Antibody variants against a bacterial DUF2007 domain-containing protein

Target sequence: MKRIFTGPSLEAKRLCAELMEIGIRPVERSDHNSSVMGGFTASIPDQVMLFITEEQFEKAAPIINAFMQEQQG

Starting antibody Fv, numbered sequentially along each chain: VH: QVQLVQSGAEVKKPGASVKVSCKASGYTFTSRIVNWVRQAPGQGLEWMGWILTYAGATNYAQKVQGRVTMTADTSTSTAYMDLRSLRSDDTAVYYCARRESDDDDDDDDFKIVWGQGTTVTVSS VL: DIVMTQTPLSLSVTPGQPASISCKSSQSLLDDTGYNQLYWYLQKPGQPPQLLIYEASNRTSGVPDRFSGSGSGTDFTLKISRVEAEDVGIYYCMQLKSVHYTFGQGTKVEIK

Folding the sequences together gives this model.
Amino acid sequence: MKRIFTGPSLEAKRLCAELMEIGIRPVERSDHNSSVMGGFTASIPDQVMLFITEEQFEKAAPIINAFMQEQQG
Amino acid sequence: QVQLVQSGAEVKKPGASVKVSCKASGYTFTSRIVNWVRQAPGQGLEWMGWILTYAGATNYAQKVQGRVTMTADTSTSTAYMDLRSLRSDDTAVYYCARRESDDDDDDDDFKIVWGQGTTVTVSS
Amino acid sequence: DIVMTQTPLSLSVTPGQPASISCKSSQSLLDDTGYNQLYWYLQKPGQPPQLLIYEASNRTSGVPDRFSGSGSGTDFTLKISRVEAEDVGIYYCMQLKSVHYTFGQGTKVEIK
Repeated sequence: MKRIFTGPSLEAKRLCAELMEIGIRPVERSDHNSSVMGGFTASIPDQVMLFITEEQFEKAAPIINAFMQEQQG
Repeated sequence: QVQLVQSGAEVKKPGASVKVSCKASGYTFTSRIVNWVRQAPGQGLEWMGWILTYAGATNYAQKVQGRVTMTADTSTSTAYMDLRSLRSDDTAVYYCARRESDDDDDDDDFKIVWGQGTTVTVSS
Repeated sequence: DIVMTQTPLSLSVTPGQPASISCKSSQSLLDDTGYNQLYWYLQKPGQPPQLLIYEASNRTSGVPDRFSGSGSGTDFTLKISRVEAEDVGIYYCMQLKSVHYTFGQGTKVEIK
């Protein structure tokens, strides 16, 4: 497994949605053991990690690279 | 509420090129991927490729590799598919398709919006 | 490319009766994270395709629960528990496992 993202859950959902369009559903991990964030808004966990396999990375790389460039802007 | 509007029908001769447009209207997409799919008369669906509109990255089906160019103009929310060196077996309806996110609380919902199709006829 | 084979290629069904469509792939569509990259589309007469099922078994929003997808690896099934008039059209399976996506040949569903 290769970690492709660490950050806010909203951004993780955006990246996951694009990868699912190309047939890749990343594995999600967070410090709060929640793969689905509830409607809880007080002290929201802001670190979600996304993982894909090494085999999937070549297919996903254009989407991941474009997403990370947008984050830098 | 979300619509993809494609350019009108085209009639071409063998050896010519065609450029089909696909304009998004009435919404903001969360996905930048546009797929192109064609369907010859009386035949099944054939995937042609996709473009990642913001970055311009592309992935083309092997059958059309070298003859197709997919582009996008993000300022007009329009994607383009240019198919060159047309042959009679390129006669088809050409569709664009994009994922729509219609609820930011439903990350398992997978909704695809399709354009109305563009008929391209290649005949001598 | 991964070859997708649908059977039957045509179905004629009495309204209210079930229908079942098989899709077989030349390679496994199960990815390393446990998801089958298999999608079902319906193309109604004169319309563009519409997605029914993603990842083999998940219905898209707005798709009636009489539609269900099942299977894993290389063998997949779409079932319609009670066929209605609006279900007529051509059903396609599609794989997104490989870099180049492919569809099955389609299964035409008609009402008797």

Everything said here about structures and binding comes from computed predictions, not measurements.

1. Light-chain Tyr35, in CDR-L1, rests against target Arg25, and light-chain framework Tyr54 against target Met20. What follows from changing tyrosine 35 to glutamine and tyrosine 54 to glycine? Prediction: The pair is severely damaging, leaving no reliable bound structure. Losing the broad aromatic surfaces probably costs packing, though neither change is tested alone. The starting design remains the incumbent, the best design so far.

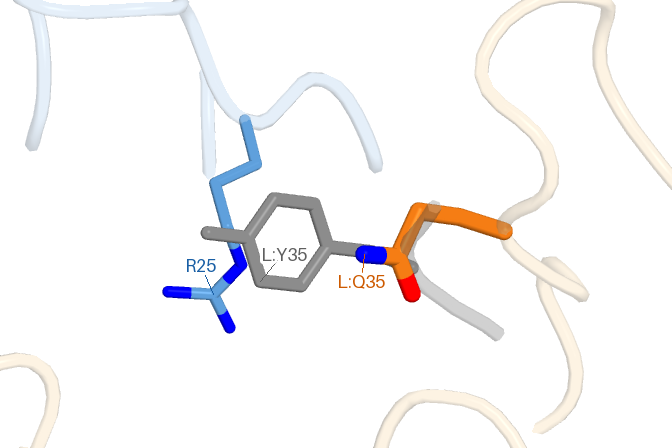
Light-chain tyrosine 35 to glutamine beside target Arg25, with the old side chain gray, the new one orange and target residues blue. Each close-up shows one of several predicted models, with close polar atoms joined by dashes; only those that persist from model to model count as bonds in the text.

2. Light-chain Lys97, in CDR-L3, only grazes target Lys59. How does lysine 97 to tyrosine fare? Prediction: The change is advantageous, and this variant becomes the incumbent. Tyr97 also just grazes target Lys59, while light-chain Asp32 stops packing against target Thr53. Removing a positive charge near a lysine may help, but the contacts do not explain the gain.

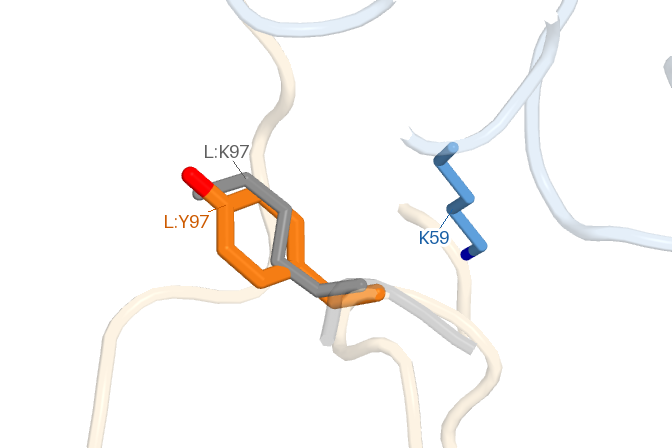
Light-chain lysine 97 to tyrosine, with target Lys59.

3. In CDR-L1, light-chain Tyr35 lies against target Arg25, and light-chain Tyr39 hydrogen-bonds to the backbone of target Met20. What about tyrosine 35 to glutamate with tyrosine 39 to valine? Prediction: Together they are highly damaging, and no dependable complex emerges. Glutamate could pair with arginine, but it lacks the ring, and valine cannot supply the hydrogen bond. Either loss may matter.

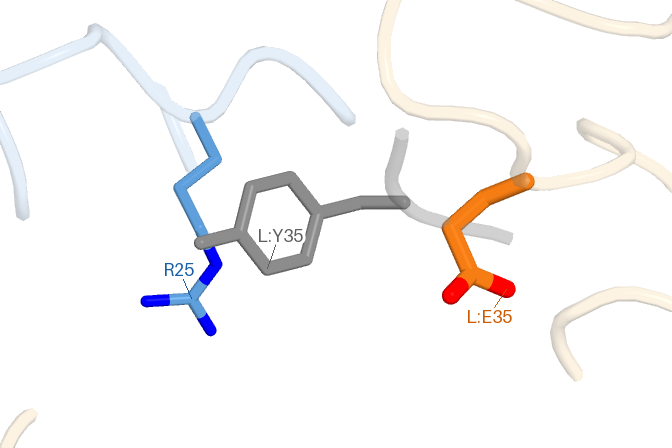
Light-chain tyrosine 35 to glutamate, with target Arg25.

4. Light-chain Leu96, in CDR-L3, sits against target Gly23, and its backbone hydrogen-bonds to target Lys59. What does leucine 96 to tyrosine do? Prediction: This single change is very damaging, with no trustworthy placement on the target. The longer, rigid side chain probably does not fit so close to the target's backbone.

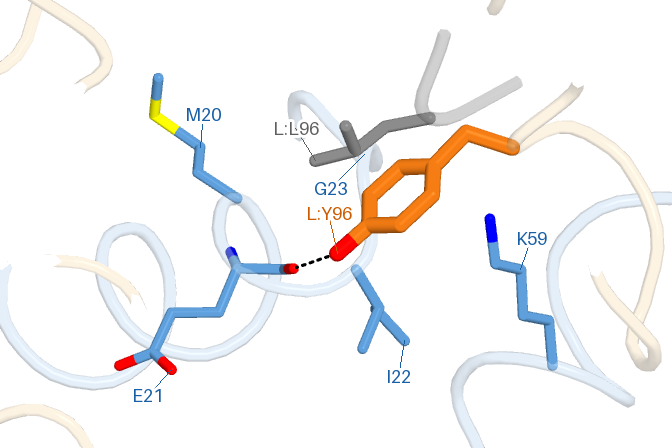
Light-chain leucine 96 to tyrosine, with target Met20, Glu21, Ile22, Gly23 and Lys59.

5. Heavy-chain Phe110, in CDR-H3, contacts target Met20 and Glu21, while light-chain Val99, in CDR-L3, brushes target Lys59. How do phenylalanine 110 to tryptophan and valine 99 to aspartate fare? Prediction: The combination is advantageous and becomes the incumbent. Trp110 packs against target Met20, and Asp99 still only brushes target Lys59. Contacts shift elsewhere, including a new hydrogen bond from light-chain Tyr101 to the backbone of target Ile22. A larger ring against methionine or an acid near lysine could each help.

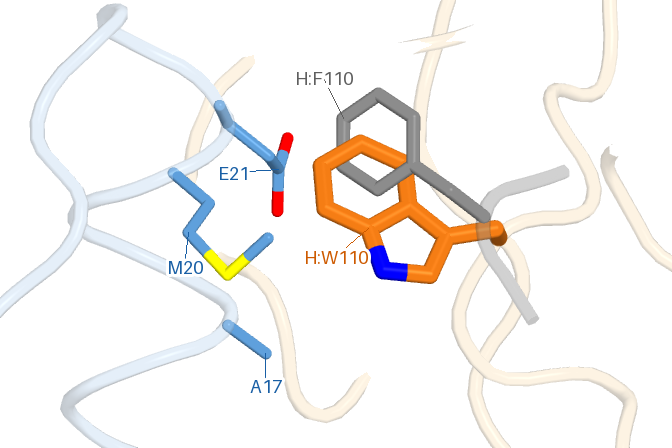
Heavy-chain phenylalanine 110 to tryptophan, with target Ala17, Met20 and Glu21.

6. Heavy-chain Arg99, in CDR-H3, lies along target Glu21 and forms a salt bridge with it. What happens with arginine 99 to phenylalanine? Prediction: The effect is strongly damaging. Phe99 still touches target Glu21, but the salt bridge disappears, as do hydrogen bonds from light-chain Thr33 and Tyr101 to the target's backbone. A nonpolar ring probably leaves the glutamate covered without a polar partner.

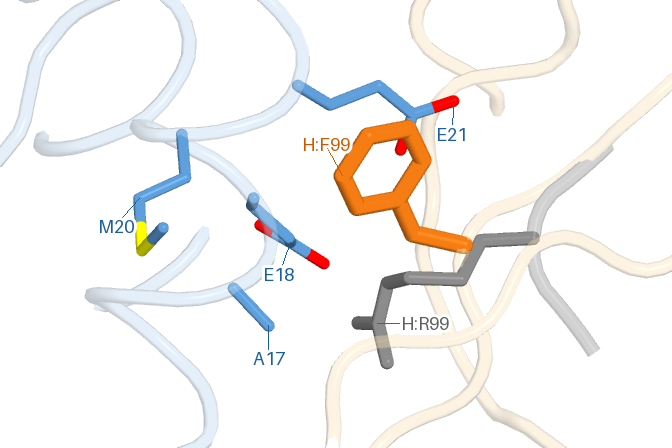
Heavy-chain arginine 99 to phenylalanine, with target Ala17, Glu18, Met20 and Glu21.

7. In CDR-L3, light-chain Leu96 contacts target Ile22 and Gly23 and bonds through its backbone to target Lys59, which light-chain Tyr97 grazes. What about leucine 96 to isoleucine with tyrosine 97 to lysine? Prediction: The pair is tolerated, about level with the incumbent, which stays. Of those contacts, Ile96 keeps only target Gly23, and Lys97 grazes target Lys59. Light-chain Tyr101 leaves target Ile22, while light-chain Asp32 gains a hydrogen bond to target Thr53. A leucine-sized residue seems to fit at 96, and Tyr97 appears dispensable in this combination.

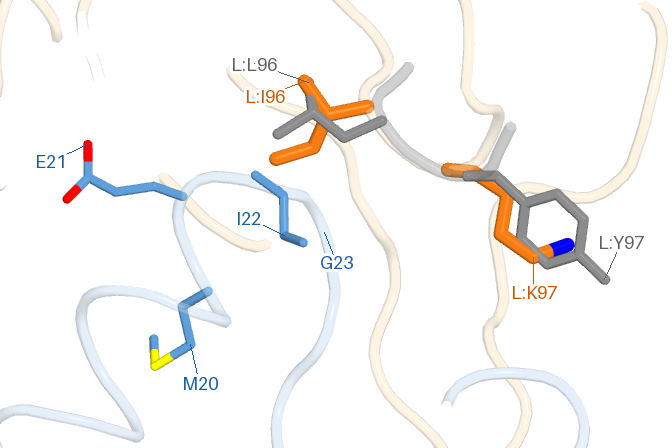
Light-chain leucine 96 to isoleucine and tyrosine 97 to lysine, with target Met20, Glu21, Ile22 and Gly23.

8. Heavy-chain Leu52, in CDR-H2, meets target Pro62 and Ile63. Light-chain Tyr101, in CDR-L3, rests on target Ile22 and hydrogen-bonds to its backbone. How do leucine 52 to methionine and tyrosine 101 to isoleucine fare? Prediction: They are severely damaging. Met52 shifts to target Ile63 and Ala66, and Ile101 makes no lasting contact. Isoleucine lacks tyrosine's reach and hydroxyl, a plausible cause, although the methionine may contribute.

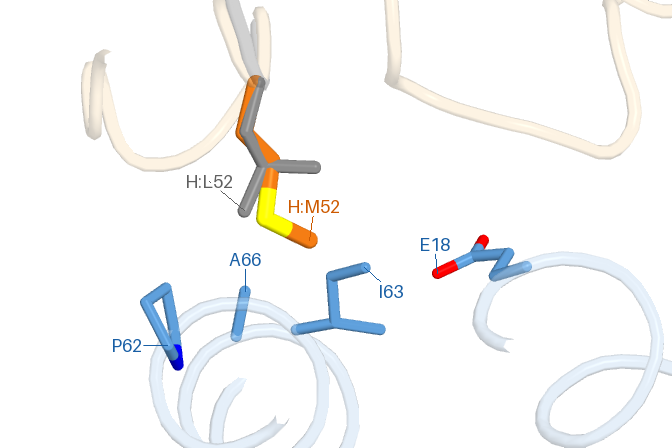
Heavy-chain leucine 52 to methionine, with target Glu18, Pro62, Ile63 and Ala66.

9. Light-chain Gln37, in CDR-L1, touches target Gly23 and hydrogen-bonds to its backbone, while light-chain Asp99 skims target Lys59. What comes of glutamine 37 to leucine with aspartate 99 to threonine? Prediction: This variant is highly damaging. Leu37 touches target Gly23 without the hydrogen bond, Thr99 packs against target Lys59, and heavy-chain Arg32 and Leu52 lose some contacts. Added packing apparently cannot replace the amide's bond, the acid's charge, or both.

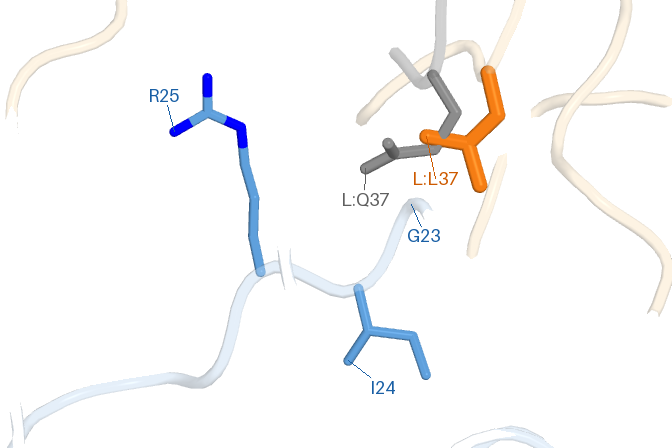
Light-chain glutamine 37 to leucine, with target Gly23, Ile24 and Arg25.

10. Heavy-chain Arg32, in CDR-H1, forms salt bridges with target Glu18 and Glu70 and touches target Ala66. Light-chain Thr33, in CDR-L1, bonds to the backbone of target Arg25 and contacts target Val27. What about arginine 32 to tyrosine with threonine 33 to histidine? Prediction: The result is very damaging, and the antibody finds no convincing position. Tyrosine cannot balance the glutamates' charge, and histidine may crowd the small threonine's site.

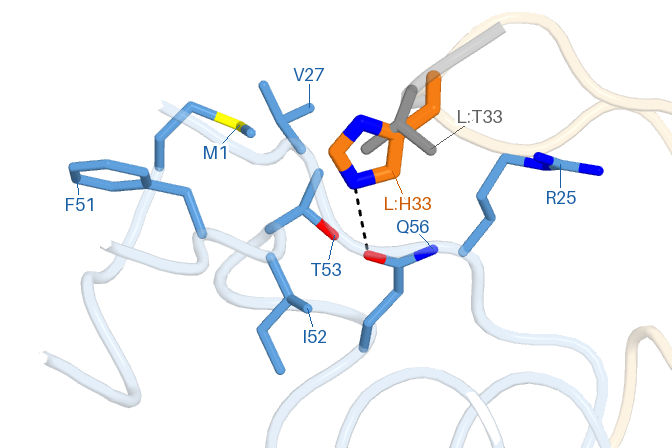
Light-chain threonine 33 to histidine, with target residues including Arg25, Val27 and Thr53.

11. In CDR-H2, heavy-chain Leu52 contacts target Pro62 and Ile63, and heavy-chain Ala55 barely reaches target Ala66. How do leucine 52 to methionine and alanine 55 to tyrosine fare? Prediction: The pair is strongly damaging and yields no credible complex. Tyrosine may crowd the target's helix, but Met52 also appears in variant 8, so it remains a suspect.

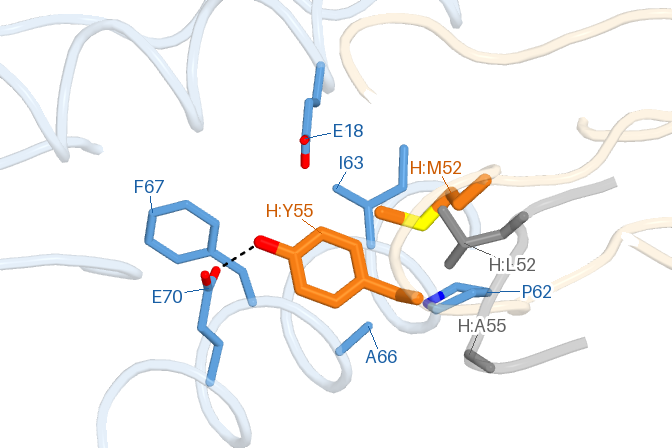
Heavy-chain leucine 52 to methionine and alanine 55 to tyrosine, with target residues including Pro62, Ile63 and Ala66.

12. Heavy-chain Arg99 pairs with target Glu21, and light-chain Gln37 bonds to the backbone of target Gly23. What follows from arginine 99 to glutamate with glutamine 37 to leucine? Prediction: These changes are severely damaging, with no reliable bound arrangement. Acid facing acid should repel, and leucine's side chain cannot hydrogen-bond. Their separate costs are unknown.

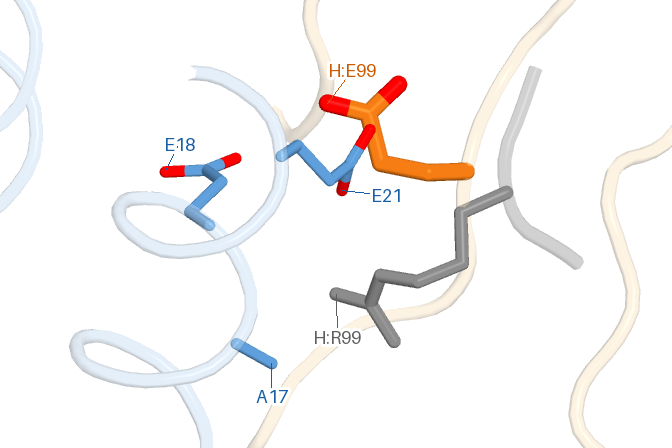
An overlay showing heavy-chain arginine 99 to glutamate, with target Ala17, Glu18 and Glu21.

13. Light-chain Ser98, in CDR-L3, hydrogen-bonds through its backbone to target Lys59. What does serine 98 to glycine do? Prediction: It is tolerated, making no clear difference, and the incumbent keeps its serine. Gly98 retains the bond, although heavy-chain Leu52 loses touch with target Pro62. The side chain probably matters little because the backbone makes the contact.

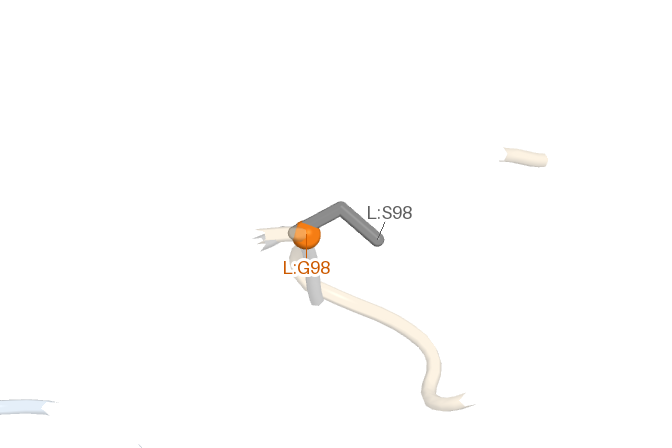
Light-chain serine 98 to glycine, with no target residue near enough to be drawn.

14. In the acid-rich CDR-H3, heavy-chain Asp105 grazes target Leu10, and heavy-chain Asp107 has no lasting target contact. How do aspartate 105 to glutamine and aspartate 107 to proline fare? Prediction: The pair is advantageous, giving a new incumbent. Gln105 lies against target Leu10 and Arg14, and Pro107 against target Lys13, Cys16, Ala17 and Met20. Heavy-chain Arg99 gains a hydrogen bond to the backbone of target Ala17, while light-chain Thr33 and Tyr101 lose their bonds to the target's backbone. Uncharged residues probably settle onto this partly nonpolar helix more easily, and proline may stiffen the loop; neither is tested alone.

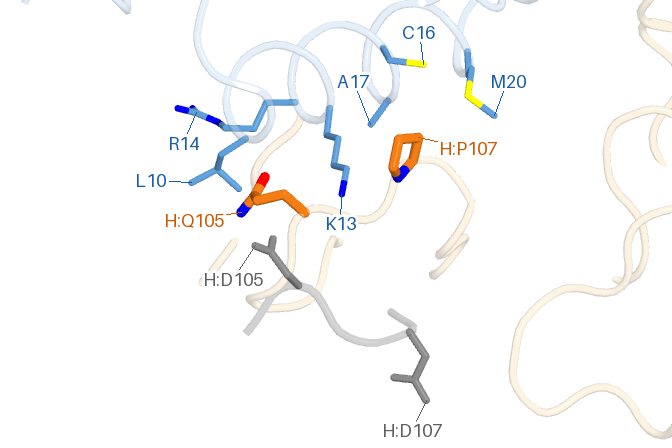
An overlay showing heavy-chain aspartate 105 to glutamine and aspartate 107 to proline, with target Leu10, Lys13, Arg14, Cys16, Ala17 and Met20.

15. Light-chain Asp31, in CDR-L1, only brushes target Gly23 and Gln56. What happens with aspartate 31 to lysine? Prediction: The change is highly damaging. Lys31 brushes the same residues, but light-chain Gln37 loses its hydrogen bond to target Gly23. Reversing the charge may disturb the loop, though the contacts only partly explain so large an effect.

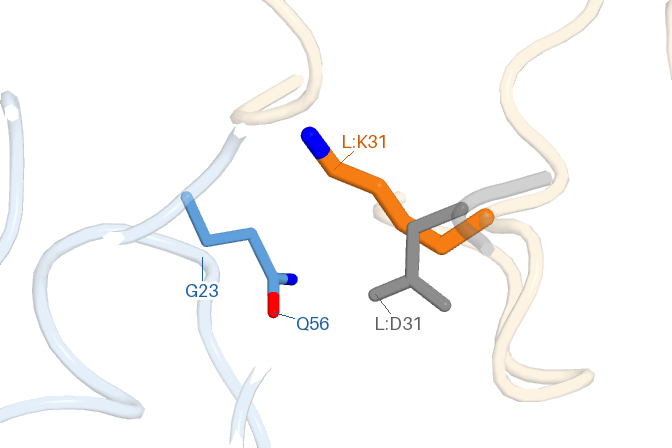
Light-chain aspartate 31 to lysine, with target Gly23 and Gln56.

16. Heavy-chain Arg32 pairs with target Glu18 and Glu70 and touches target Ala66, while heavy-chain Pro107 rests on the target helix from Lys13 to Met20. What about arginine 32 to valine with proline 107 to methionine? Prediction: The combination is very damaging. Val32 holds no steady contact, and Met107 shifts to target Cys16, Met20 and Arg25. Heavy-chain Ser31 and Ile33 also let go of target Glu21. The missing salt bridges are a likely cause, but losing proline may add to it.

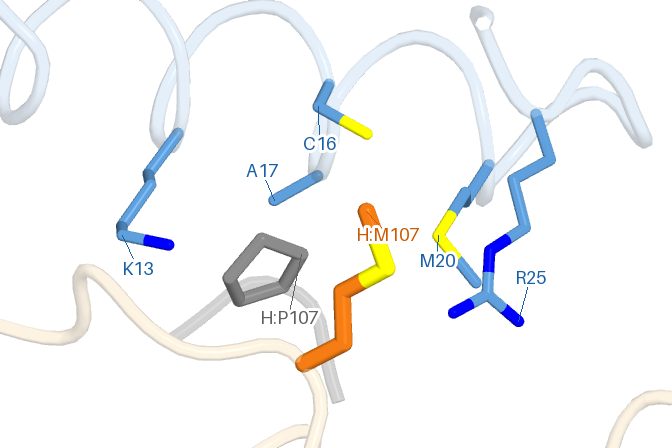
Heavy-chain proline 107 to methionine, with target Lys13, Cys16, Ala17, Met20 and Arg25.

17. Heavy-chain Arg32 still reaches target Glu18, Ala66 and Glu70 in the incumbent. How does arginine 32 to serine fare alone? Prediction: It is severely damaging. Ser32 makes no lasting contact, and heavy-chain Ser31 loses its hydrogen bond to target Glu21. This isolates position 32 and suggests that arginine's reach and charge anchor the loop.

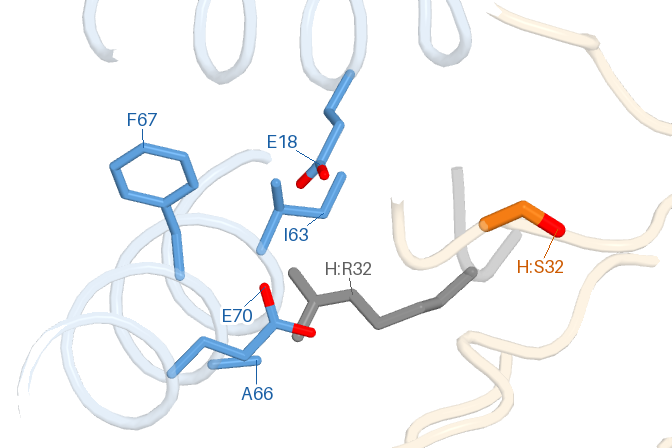
Heavy-chain arginine 32 to serine, with target Glu18, Ile63, Ala66, Phe67 and Glu70.

18. Heavy-chain Arg32 bridges target Glu18 and Glu70, while light-chain Asp32, in CDR-L1, sits near the like-charged target Glu55. What follows from heavy-chain arginine 32 to tryptophan with light-chain aspartate 32 to histidine? Prediction: The pair is damaging, though less so than the other variants replacing this arginine. Trp32 packs against target Ala66 and Glu70, His32 against target Glu55, and heavy-chain Tyr54 gains packing and a hydrogen bond at target Ala66. New packing and reduced repulsion may partly offset the lost salt bridges.

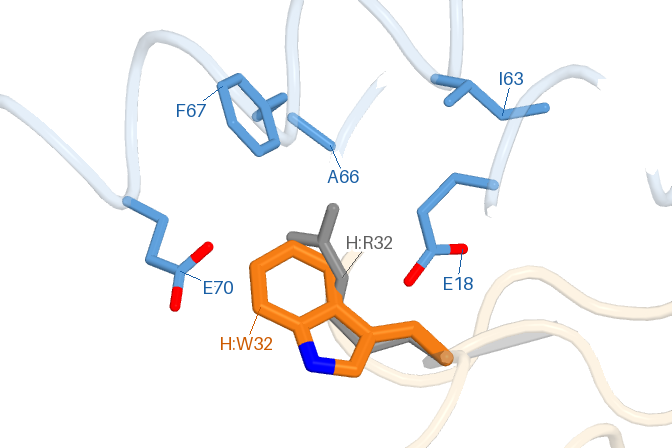
Heavy-chain arginine 32 to tryptophan, with target Glu18, Ile63, Ala66, Phe67 and Glu70.

The best design overall is variant 14, which carries heavy-chain Gln105, Pro107 and Trp110 and light-chain Tyr97 and Asp99. It is predicted to be far better than the start, with a confidently modelled interface.

Final sequence: VH: QVQLVQSGAEVKKPGASVKVSCKASGYTFTSRIVNWVRQAPGQGLEWMGWILTYAGATNYAQKVQGRVTMTADTSTSTAYMDLRSLRSDDTAVYYCARRESDDDQDPDDWKIVWGQGTTVTVSS VL: DIVMTQTPLSLSVTPGQPASISCKSSQSLLDDTGYNQLYWYLQKPGQPPQLLIYEASNRTSGVPDRFSGSGSGTDFTLKISRVEAEDVGIYYCMQLYSDHYTFGQGTKVEIK

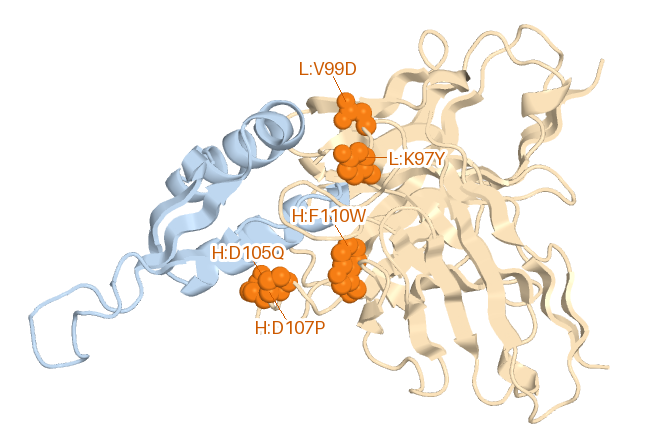
The whole final complex, with the target pale blue, the antibody pale orange and side chains that differ from the start as orange spheres.

The predictions favor long, positive side chains facing this target's helical glutamates: heavy-chain Arg32 at target Glu18 and Glu70, and heavy-chain Arg99 at target Glu21. Along the target helix from Leu10 to Met20 they favor uncharged packing, supplied by heavy-chain Gln105, Pro107 and Trp110. Target Arg25 takes salt bridges from heavy-chain Asp108 and light-chain Glu55, with the ring of light-chain Tyr35 alongside.

Around target Ile22 and Gly23, the predictions favor a leucine-sized residue at light-chain 96. On the weaker evidence of paired changes, they also favor keeping light-chain Gln37 and Tyr101 there, and heavy-chain Leu52 against target Pro62 and Ile63. Light-chain 98 bonds through its backbone and accepts serine or glycine. The models argue against replacing either heavy-chain arginine, putting tyrosine at light-chain 96 or lysine at light-chain 31, and trading hydrogen-bonding side chains for purely nonpolar ones.